# Designing a minibinder for a lipoyl-binding domain

The target is a lipoyl-binding domain-containing protein from Alicyclobacillaceae.

Target sequence: MDVVLPPLGEHVEACVLTQWLKQVGEVVAMDEPLVEVTTDKVTVEVPAECAGVIRELLVQPGDTVRPGQVICRIDPAGIR

Starting binder sequence: MSKEELMDTLRFMIRFYRRRGNRSMAELHQRMLNAVDAKEEEEISFAELRRIYRRALREVRASNQ

Modelled complex:
Amino acid sequence: MDVVLPPLGEHVEACVLTQWLKQVGEVVAMDEPLVEVTTDKVTVEVPAECAGVIRELLVQPGDTVRPGQVICRIDPAGIR
Amino acid sequence: MSKEELMDTLRFMIRFYRRRGNRSMAELHQRMLNAVDAKEEEEISFAELRRIYRRALREVRASNQ
């Protein structure tokens, strides 16, 4: 499953990925906080949309990310 | 961070998750929005937002049982 950055405001075209709260190989639960992102106005946590195992982190801390960009991949079958 | 700006961001996230059909995520962020709105302060620290998030998550999980 691809995890994408949600829209964070009407004119928010980019934000900074501040830090990952999970690492590759870790199990995450649905709705669990996954990553911290910072806009010019706020810092928020973005959750995992499904339970599974983190397979890829496609963005590094300090990188600029955009709404709709795939930032992480979760394998839902990995928890079997 | 500004209470008003945080509430605006949460509204965008709620709309996004509703459109994707992710009711759990939409409910989680709605509970967060309600908690932020109830604060008297004009600024909310990230630490307070994290506490709001974790409380909202426990409430959503309890309501699903």

All structures and binding changes here come from a computed assessment of each variant's interface, not from measurement.

## The target's Glu45 strand and its Lys41 and Gly9 loops

Problem 1. Does p.Arg54Tyr lose or gain predicted affinity relative to the starting binder?

Solution. It loses a great deal of predicted affinity. Arg54, on binder helix 3, forms a salt bridge with target Glu45. The neutral tyrosine rests against target Pro33 instead, and binder Phe46 and Leu49 both lose contact with target Val44. The missing charge pair is a likely cause. The starting binder remains the parent sequence, the best design so far, on which each trial builds.

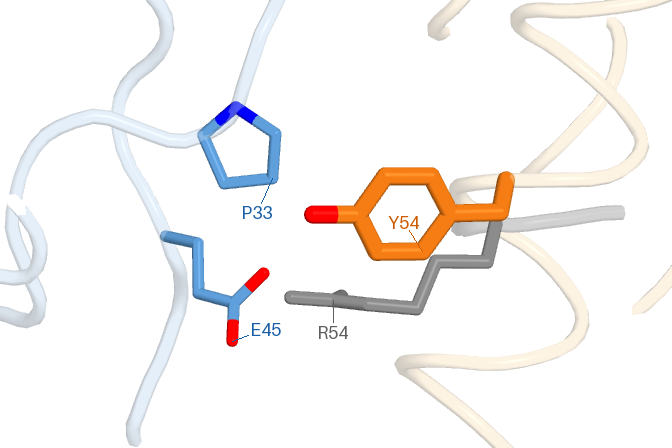
Close-up of p.Arg54Tyr, with the old side chain gray, the new one orange, and target Pro33 and Glu45 blue. Here and below, any dashes link polar atoms that lie close in one sampled model; a bond that most other predictions lack is treated as absent in the text.

Problem 2. What does p.Glu5Asp do to target engagement?

Solution. Engagement is predicted to strengthen. On binder helix 1, either acid lies against target Lys41, while binder Tyr17 gains a contact with target Pro6. Aspartate keeps the negative charge on a shorter side chain, which may fit better beside the lysine, though the contacts do not clearly explain the gain. The replacement is carried forward.

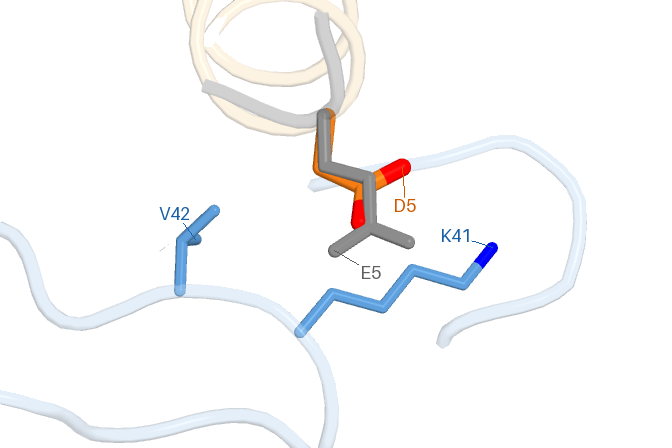
Close-up of p.Glu5Asp with target Lys41 and Val42.

Problem 3. Is p.Ser2Arg/p.Phe12Ser expected to outperform the parent sequence?

Solution. Yes, it is predicted to bind better. Binder position 2, in a loop, has no stable target contact with either residue. On helix 1, Phe12 spreads across the target loop from Pro7 to Glu10. Serine touches only Pro7 and Gly9 of that loop but hydrogen-bonds to the Gly9 backbone. Binder Asp8 now reaches target Gly9 and bonds to the backbone of target Glu10, despite the nearby like charge. A smaller residue may let the loop settle closer, although neither replacement is tested alone. Both are carried forward.

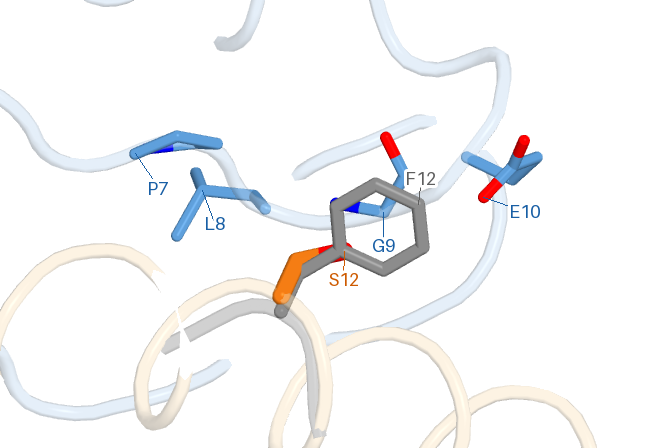
Close-up of p.Phe12Ser with target Pro7, Leu8, Gly9 and Glu10.

Problem 4. What is the verdict on p.Ser12Tyr/p.Tyr53Ile?

Solution. Unfavourable, with much weaker predicted binding. Binder Tyr12 covers target Pro7 to Glu10 and bonds to the Glu10 backbone, while binder Asp8 loses its contacts there. On helix 3, Tyr53 bonds to the backbone of target Asp31 and lies against target Pro33 and Glu45. Isoleucine, lacking both ring and hydroxyl, keeps only the Glu45 contact. Either replacement could contribute to the loss, and neither is kept.

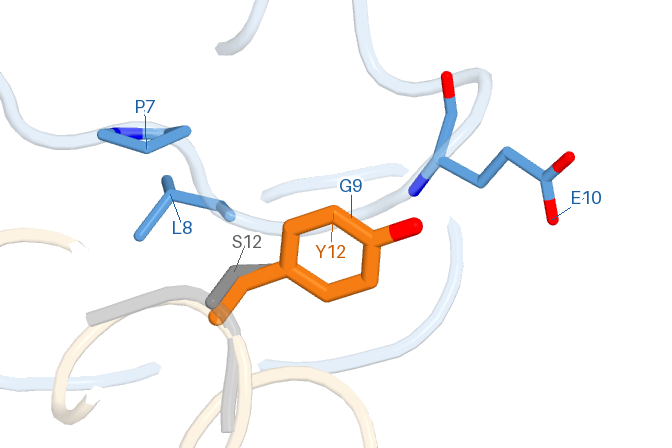
Close-up of p.Ser12Tyr with target Pro7, Leu8, Gly9 and Glu10.

## Binder helix 3 beside target Pro33

Problem 5. Does p.Tyr53Trp lose or gain affinity in the prediction?

Solution. Predicted affinity falls sharply, so Tyr53 stays. Tryptophan still meets target Pro33 but gives up the Asp31 backbone bond and the Glu45 contact. Also lost are binder Ser24's bond to target Asp31, binder Leu49's contact with target Val44, and binder Arg54's salt bridge. An aromatic ring alone seems insufficient: the site probably suits tyrosine's particular size and hydroxyl.

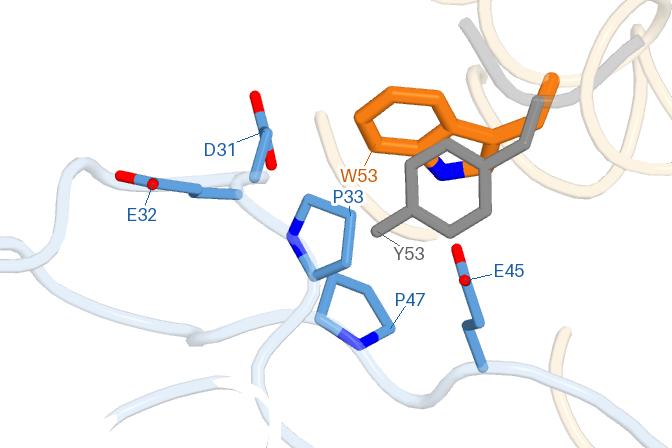
Close-up of p.Tyr53Trp with target Asp31, Pro33 and Glu45.

Problem 6. What consequence does p.Arg54Trp have for target engagement?

Solution. Weaker engagement is predicted, and Arg54 is retained. Like tyrosine at this position, tryptophan trades the salt bridge with target Glu45 for contact with target Pro33. Binder Tyr53 also loses touch with that glutamate. Two aromatic replacements now suggest that a ring against the proline cannot make up for the positive charge.

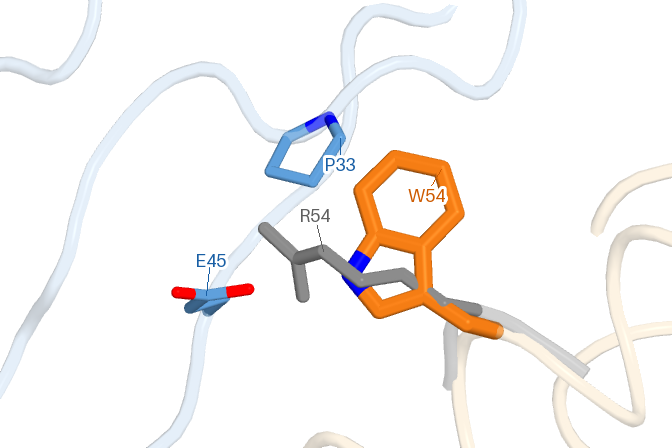
Close-up of p.Arg54Trp with target Pro33 and Glu45.

## Around target Asp31 and Pro47

Problem 7. Is it fair to expect p.Met25Ala to outperform the parent sequence?

Solution. Yes, its modelled binding is better. Met25, on binder helix 2, lies against target Asp31, Pro47 and Glu49. Alanine gives up that packing, and its backbone hydrogen-bonds to target Asp31. Binder Tyr17 gains contact with target Pro47, and binder Arg20 bonds to the backbone of target Asp2. Removing bulk plausibly lets the neighbouring surfaces fit together better. Ala25 joins the parent sequence.

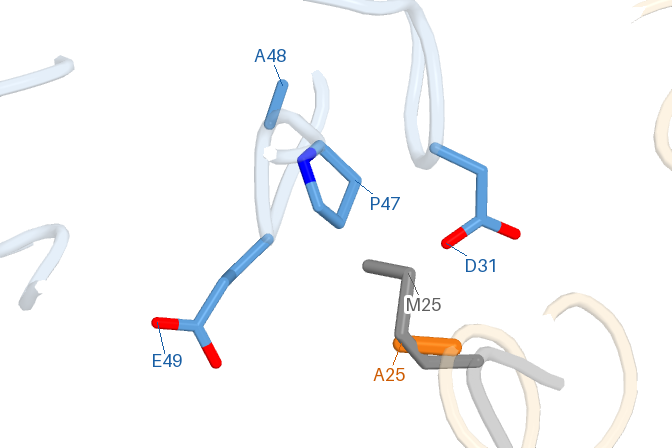
Close-up of p.Met25Ala with target Asp31, Pro47, Ala48 and Glu49.

Problem 8. What is the verdict on p.Tyr17Glu?

Solution. Neutral, with predicted binding about the same. Tyr17, on binder helix 1, touches target Pro6, Pro47 and Glu49, whereas glutamate finds no lasting partner. Binder Arg20 and Asn22 lose their hydrogen bonds to target Asp2 and Glu49, respectively. New contacts from binder Leu28 to target Pro47 and from binder Arg50 to target Glu45 may compensate. The parent sequence keeps Tyr17.

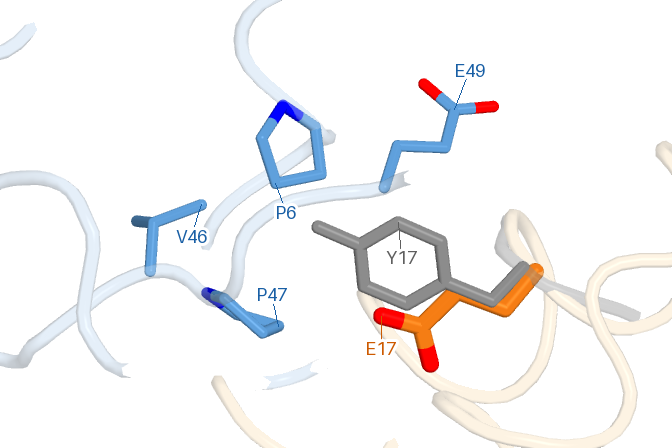
Close-up of p.Tyr17Glu with target Pro6, Val46, Pro47 and Glu49.

Problem 9. Does p.Leu57Val raise or lower predicted affinity?

Solution. Neither to any clear degree, so Leu57 stays. This helix 3 leucine rests on target Asp31, which the shorter valine only grazes. The backbone bond from binder Ala25 to that aspartate also disappears, suggesting that alanine's benefit owes more to its small size than to this bond.

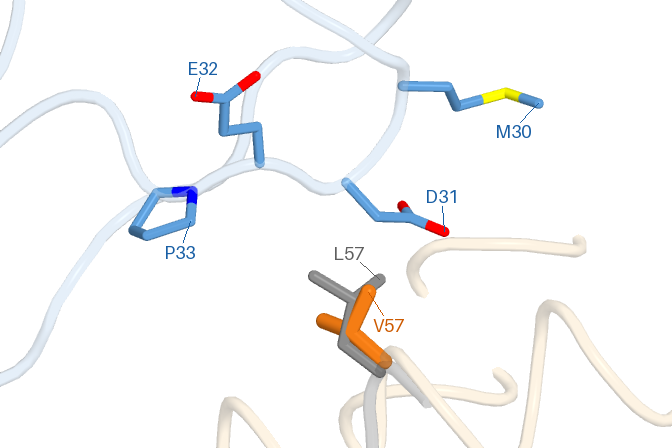
Close-up of p.Leu57Val with target Met30, Asp31, Glu32 and Pro33.

## The target loops at Glu10 and Met30

Problem 10. How is p.Asp8Asn/p.Ser24Phe expected to affect engagement?

Solution. Essentially no change is expected. On binder helix 1, Asn8 keeps aspartate's contact with target Gly9 and its bond to the target Glu10 backbone, while removing a close pairing of negative charges. On helix 2, Phe24 touches target Met30 as serine does but loses the bond to target Asp31. A gain and a loss may cancel, or both may be minor. Neither replacement is kept.

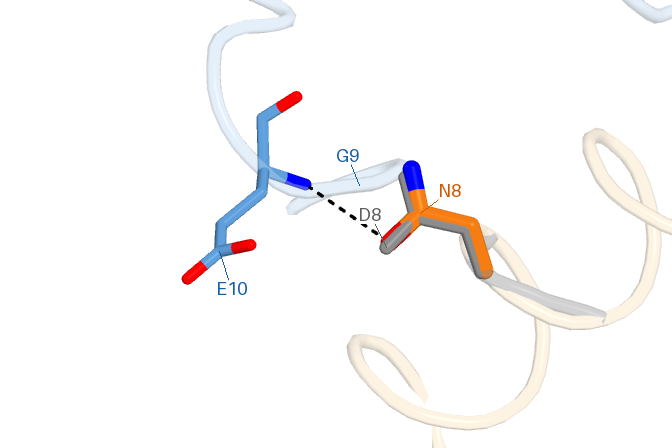
Close-up of p.Asp8Asn with target Gly9 and Glu10.

Problem 11. Does p.Leu57Phe outperform the parent sequence in modelled binding?

Solution. No, the two are predicted to be on par, and Leu57 remains. The ring touches target Glu32 as well as Asp31, but binder Arg61 loses its bond to the backbone of target Met30. With valine also tolerated, position 57 appears to accept hydrophobic side chains of quite different sizes.

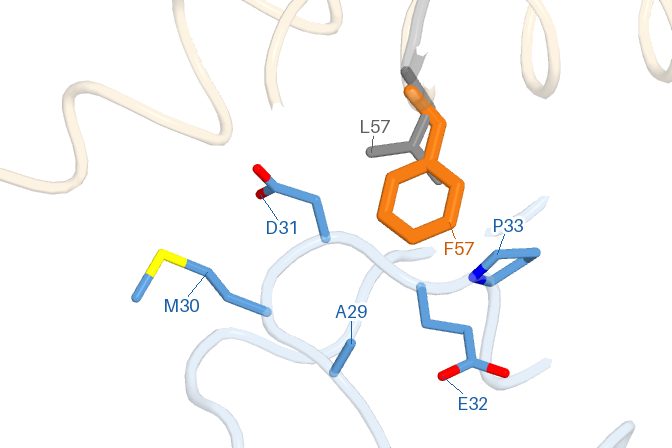
Close-up of p.Leu57Phe with target Met30, Asp31 and Glu32.

Problem 12. How does p.Ser12Thr/p.Ser24His fare?

Solution. It is neutral for predicted binding and is not adopted. Binder Thr12, with its extra methyl group, adds contact with target Leu8 but lacks serine's bond to the target Gly9 backbone. Binder Asp8 lets go of the same loop. Binder His24 keeps contact with target Met30 and loses the bond to target Asp31. These hydrogen bonds appear dispensable in this combination.

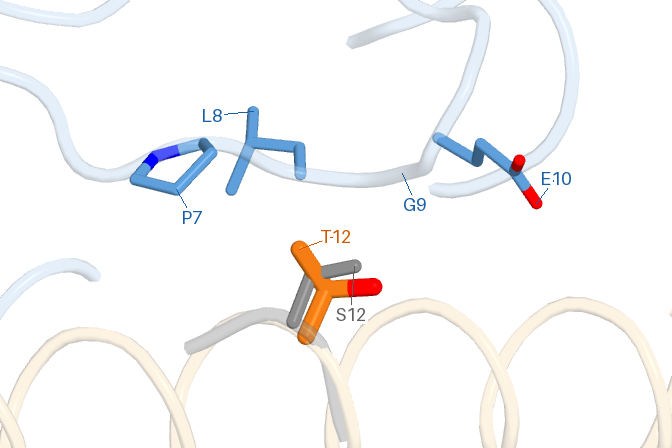
Close-up of p.Ser12Thr with target Pro7, Leu8, Gly9 and Glu10.

## Along the target's Val44 strand and its neighbours

Problem 13. Is predicted affinity lost or gained with p.Asn22Lys/p.Leu49Met?

Solution. Neither, and the parent sequence stands. In a binder loop, Asn22 hydrogen-bonds to target Glu49; lysine touches that acid without forming a salt bridge. On helix 3, Met49 preserves leucine's hydrophobic contact with target Val44 and extends to target Glu45. Binder Thr9 gains target Val44, while binder Met1 and Leu28 lose target Thr43 and Asp31, respectively. The exchanges may roughly balance.

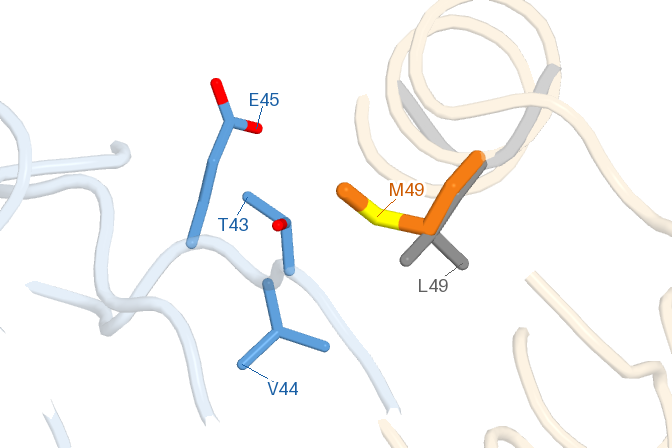
Close-up of p.Leu49Met with target Thr43, Val44 and Glu45.

Problem 14. What follows for target engagement from p.Asp8Ser/p.Phe46Tyr?

Solution. Computed engagement is about the same, so neither replacement is kept. Binder Ser8 loses aspartate's contacts with target Gly9 and Glu10, and binder Ser12 no longer packs against that glycine. On helix 3, Tyr46 preserves phenylalanine's footprint across target Glu36, Thr43, Val44 and Glu45, adding a hydrogen bond to Glu36. That bond may offset the loop losses, or neither may matter much.

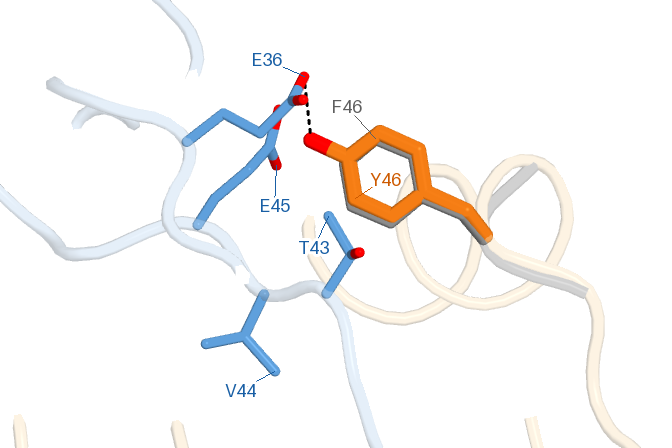
Close-up of p.Phe46Tyr with target Glu36, Thr43, Val44 and Glu45.

Problem 15. Is p.Leu28Tyr predicted to outperform the parent sequence?

Solution. No, it underperforms by a wide margin in predicted binding. Leu28, on binder helix 2, touches target Asp31. Tyrosine keeps that contact, bonds to the same residue's backbone and reaches target Pro47. However, binder Ala25 and Arg20 lose their hydrogen bonds to target Asp31 and Asp2, and binder Tyr53 loses contact with target Glu45. The larger ring may crowd the junction and unsettle its neighbours. Leu28 stays.

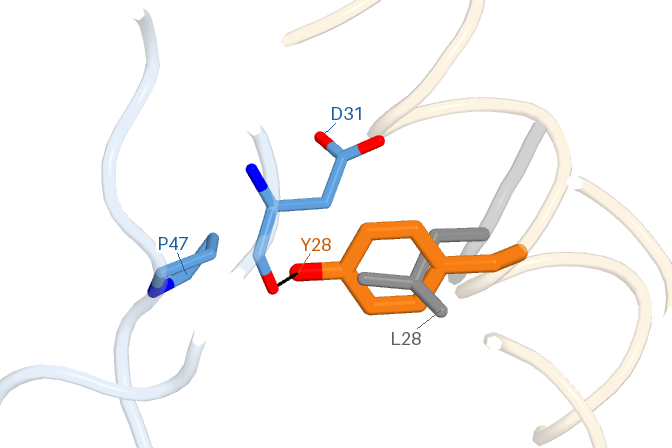
Close-up of p.Leu28Tyr with target Asp31 and Pro47.

Problem 16. What is the verdict on p.Met13Gly/p.Arg50Tyr?

Solution. Unfavourable, with weaker predicted binding. Met13, on binder helix 1, lies against target Pro6 and Leu8, whereas glycine merely brushes target Pro7. On helix 3, Tyr50 touches target Glu45 without arginine's salt bridge. Binder Arg54 loses its bridge too, and binder Phe46 leaves target Val44. Lost hydrophobic packing, lost charge pairing and glycine's low helix propensity could each contribute. The pair is set aside.

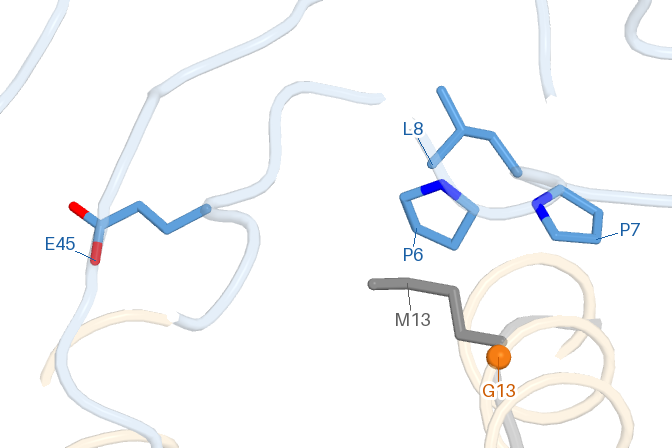
Close-up of p.Met13Gly with target Pro6, Pro7, Leu8 and Glu45.

## The target surfaces at Lys41, Asp31 and Pro6

Problem 17. Does p.Asp5Glu/p.Ala25Met lose or gain predicted affinity against the parent sequence?

Solution. The predicted loss is large. Binder Glu5 still meets target Lys41, and binder Met25 exchanges alanine's backbone bond for packing against target Asp31, Pro47 and Glu49. Binder Tyr17 loses target Pro47, while binder Arg20 loses its bond to target Asp2 and its packing against target Glu49. This trial reverses two individually favourable replacements, so both probably contribute. Asp5 and Ala25 remain.

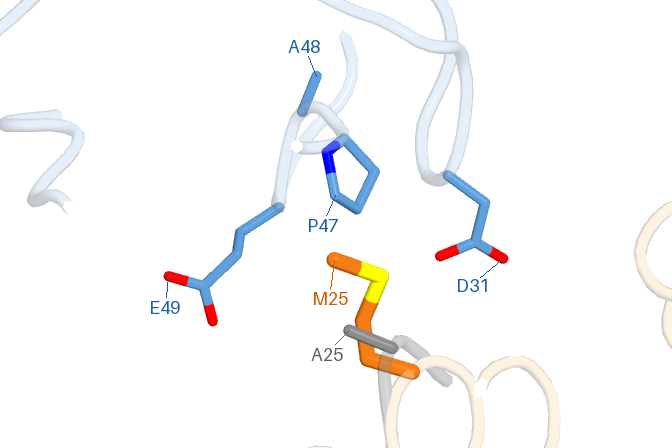
Close-up of p.Ala25Met with target Asp31, Pro47, Ala48 and Glu49.

Problem 18. What effect does p.Phe16Ser have on target engagement?

Solution. No clear change is predicted, and Phe16 is retained. This helix 1 ring covers target Val4, Pro6 and Pro7, of which serine keeps only Pro7. Binder Asp8 and Arg20 also shed contacts, while binder Arg50 gains packing against target Glu45. The contacts do not explain why losing so much hydrophobic surface is tolerated.

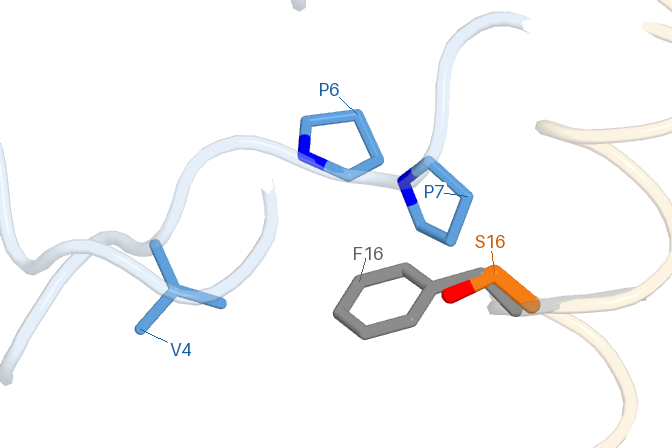
Close-up of p.Phe16Ser with target Val4, Pro6 and Pro7.

Problem 19. Can p.Val60Asn be said to outperform the parent sequence?

Solution. No, predicted binding is on par, so Val60 stays. At this helix 3 position, both side chains only skim target Asp31, which probably explains why polarity matters little. Binder Ala25 again loses its backbone bond to that aspartate without evident cost.

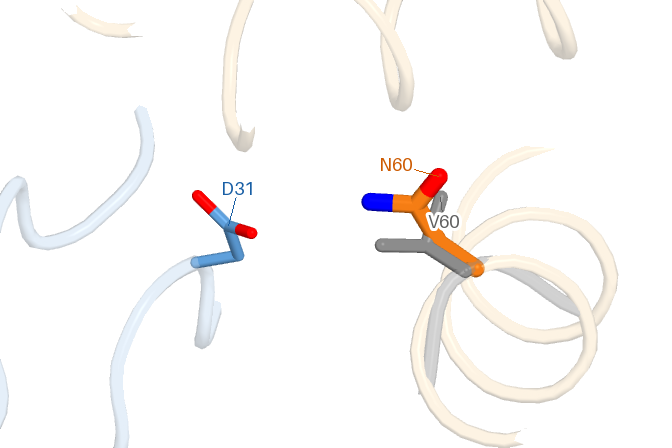
Close-up of p.Val60Asn with target Asp31.

## The whole interface

The best design carries p.Ser2Arg/p.Glu5Asp/p.Phe12Ser/p.Met25Ala. It is predicted to bind far better than the starting binder, and its interface is modelled with confidence.

Final binder sequence: MRKEDLMDTLRSMIRFYRRRGNRSAAELHQRMLNAVDAKEEEEISFAELRRIYRRALREVRASNQ

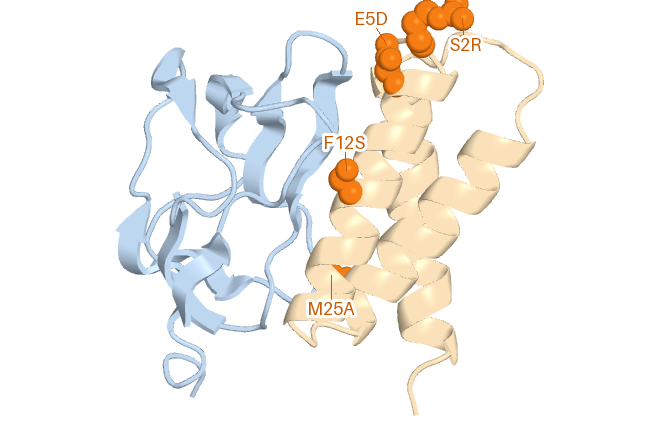
The whole final complex, with the target pale blue, the binder pale orange, and side chains that differ from the start as orange spheres.

The predictions favour a binder anchored by helix 3. Arg54 supplies positive charge to target Glu45, as does Arg50, although the latter is never replaced alone. Tyr53 combines a ring against target Pro33 with a hydrogen bond to the target Asp31 backbone. Binder Phe46 and Leu49 cover the target's Val44 strand, where tyrosine and methionine, respectively, are tolerated in paired replacements.

Elsewhere on the binder, the predictions favour short side chains: aspartate at 5, alanine at 25 and, on evidence from paired replacements only, serine or threonine at 12. Positions 8, 16, 17, 22, 24, 57 and 60 accept the alternatives tried without clear gain or loss.

The changes to avoid are aromatic residues in place of Arg54, tryptophan at 53, and added bulk at 25 or 28 beside target Asp31 and Pro47. At those two helix 2 positions, a larger side chain touches more of the target yet weakens predicted binding.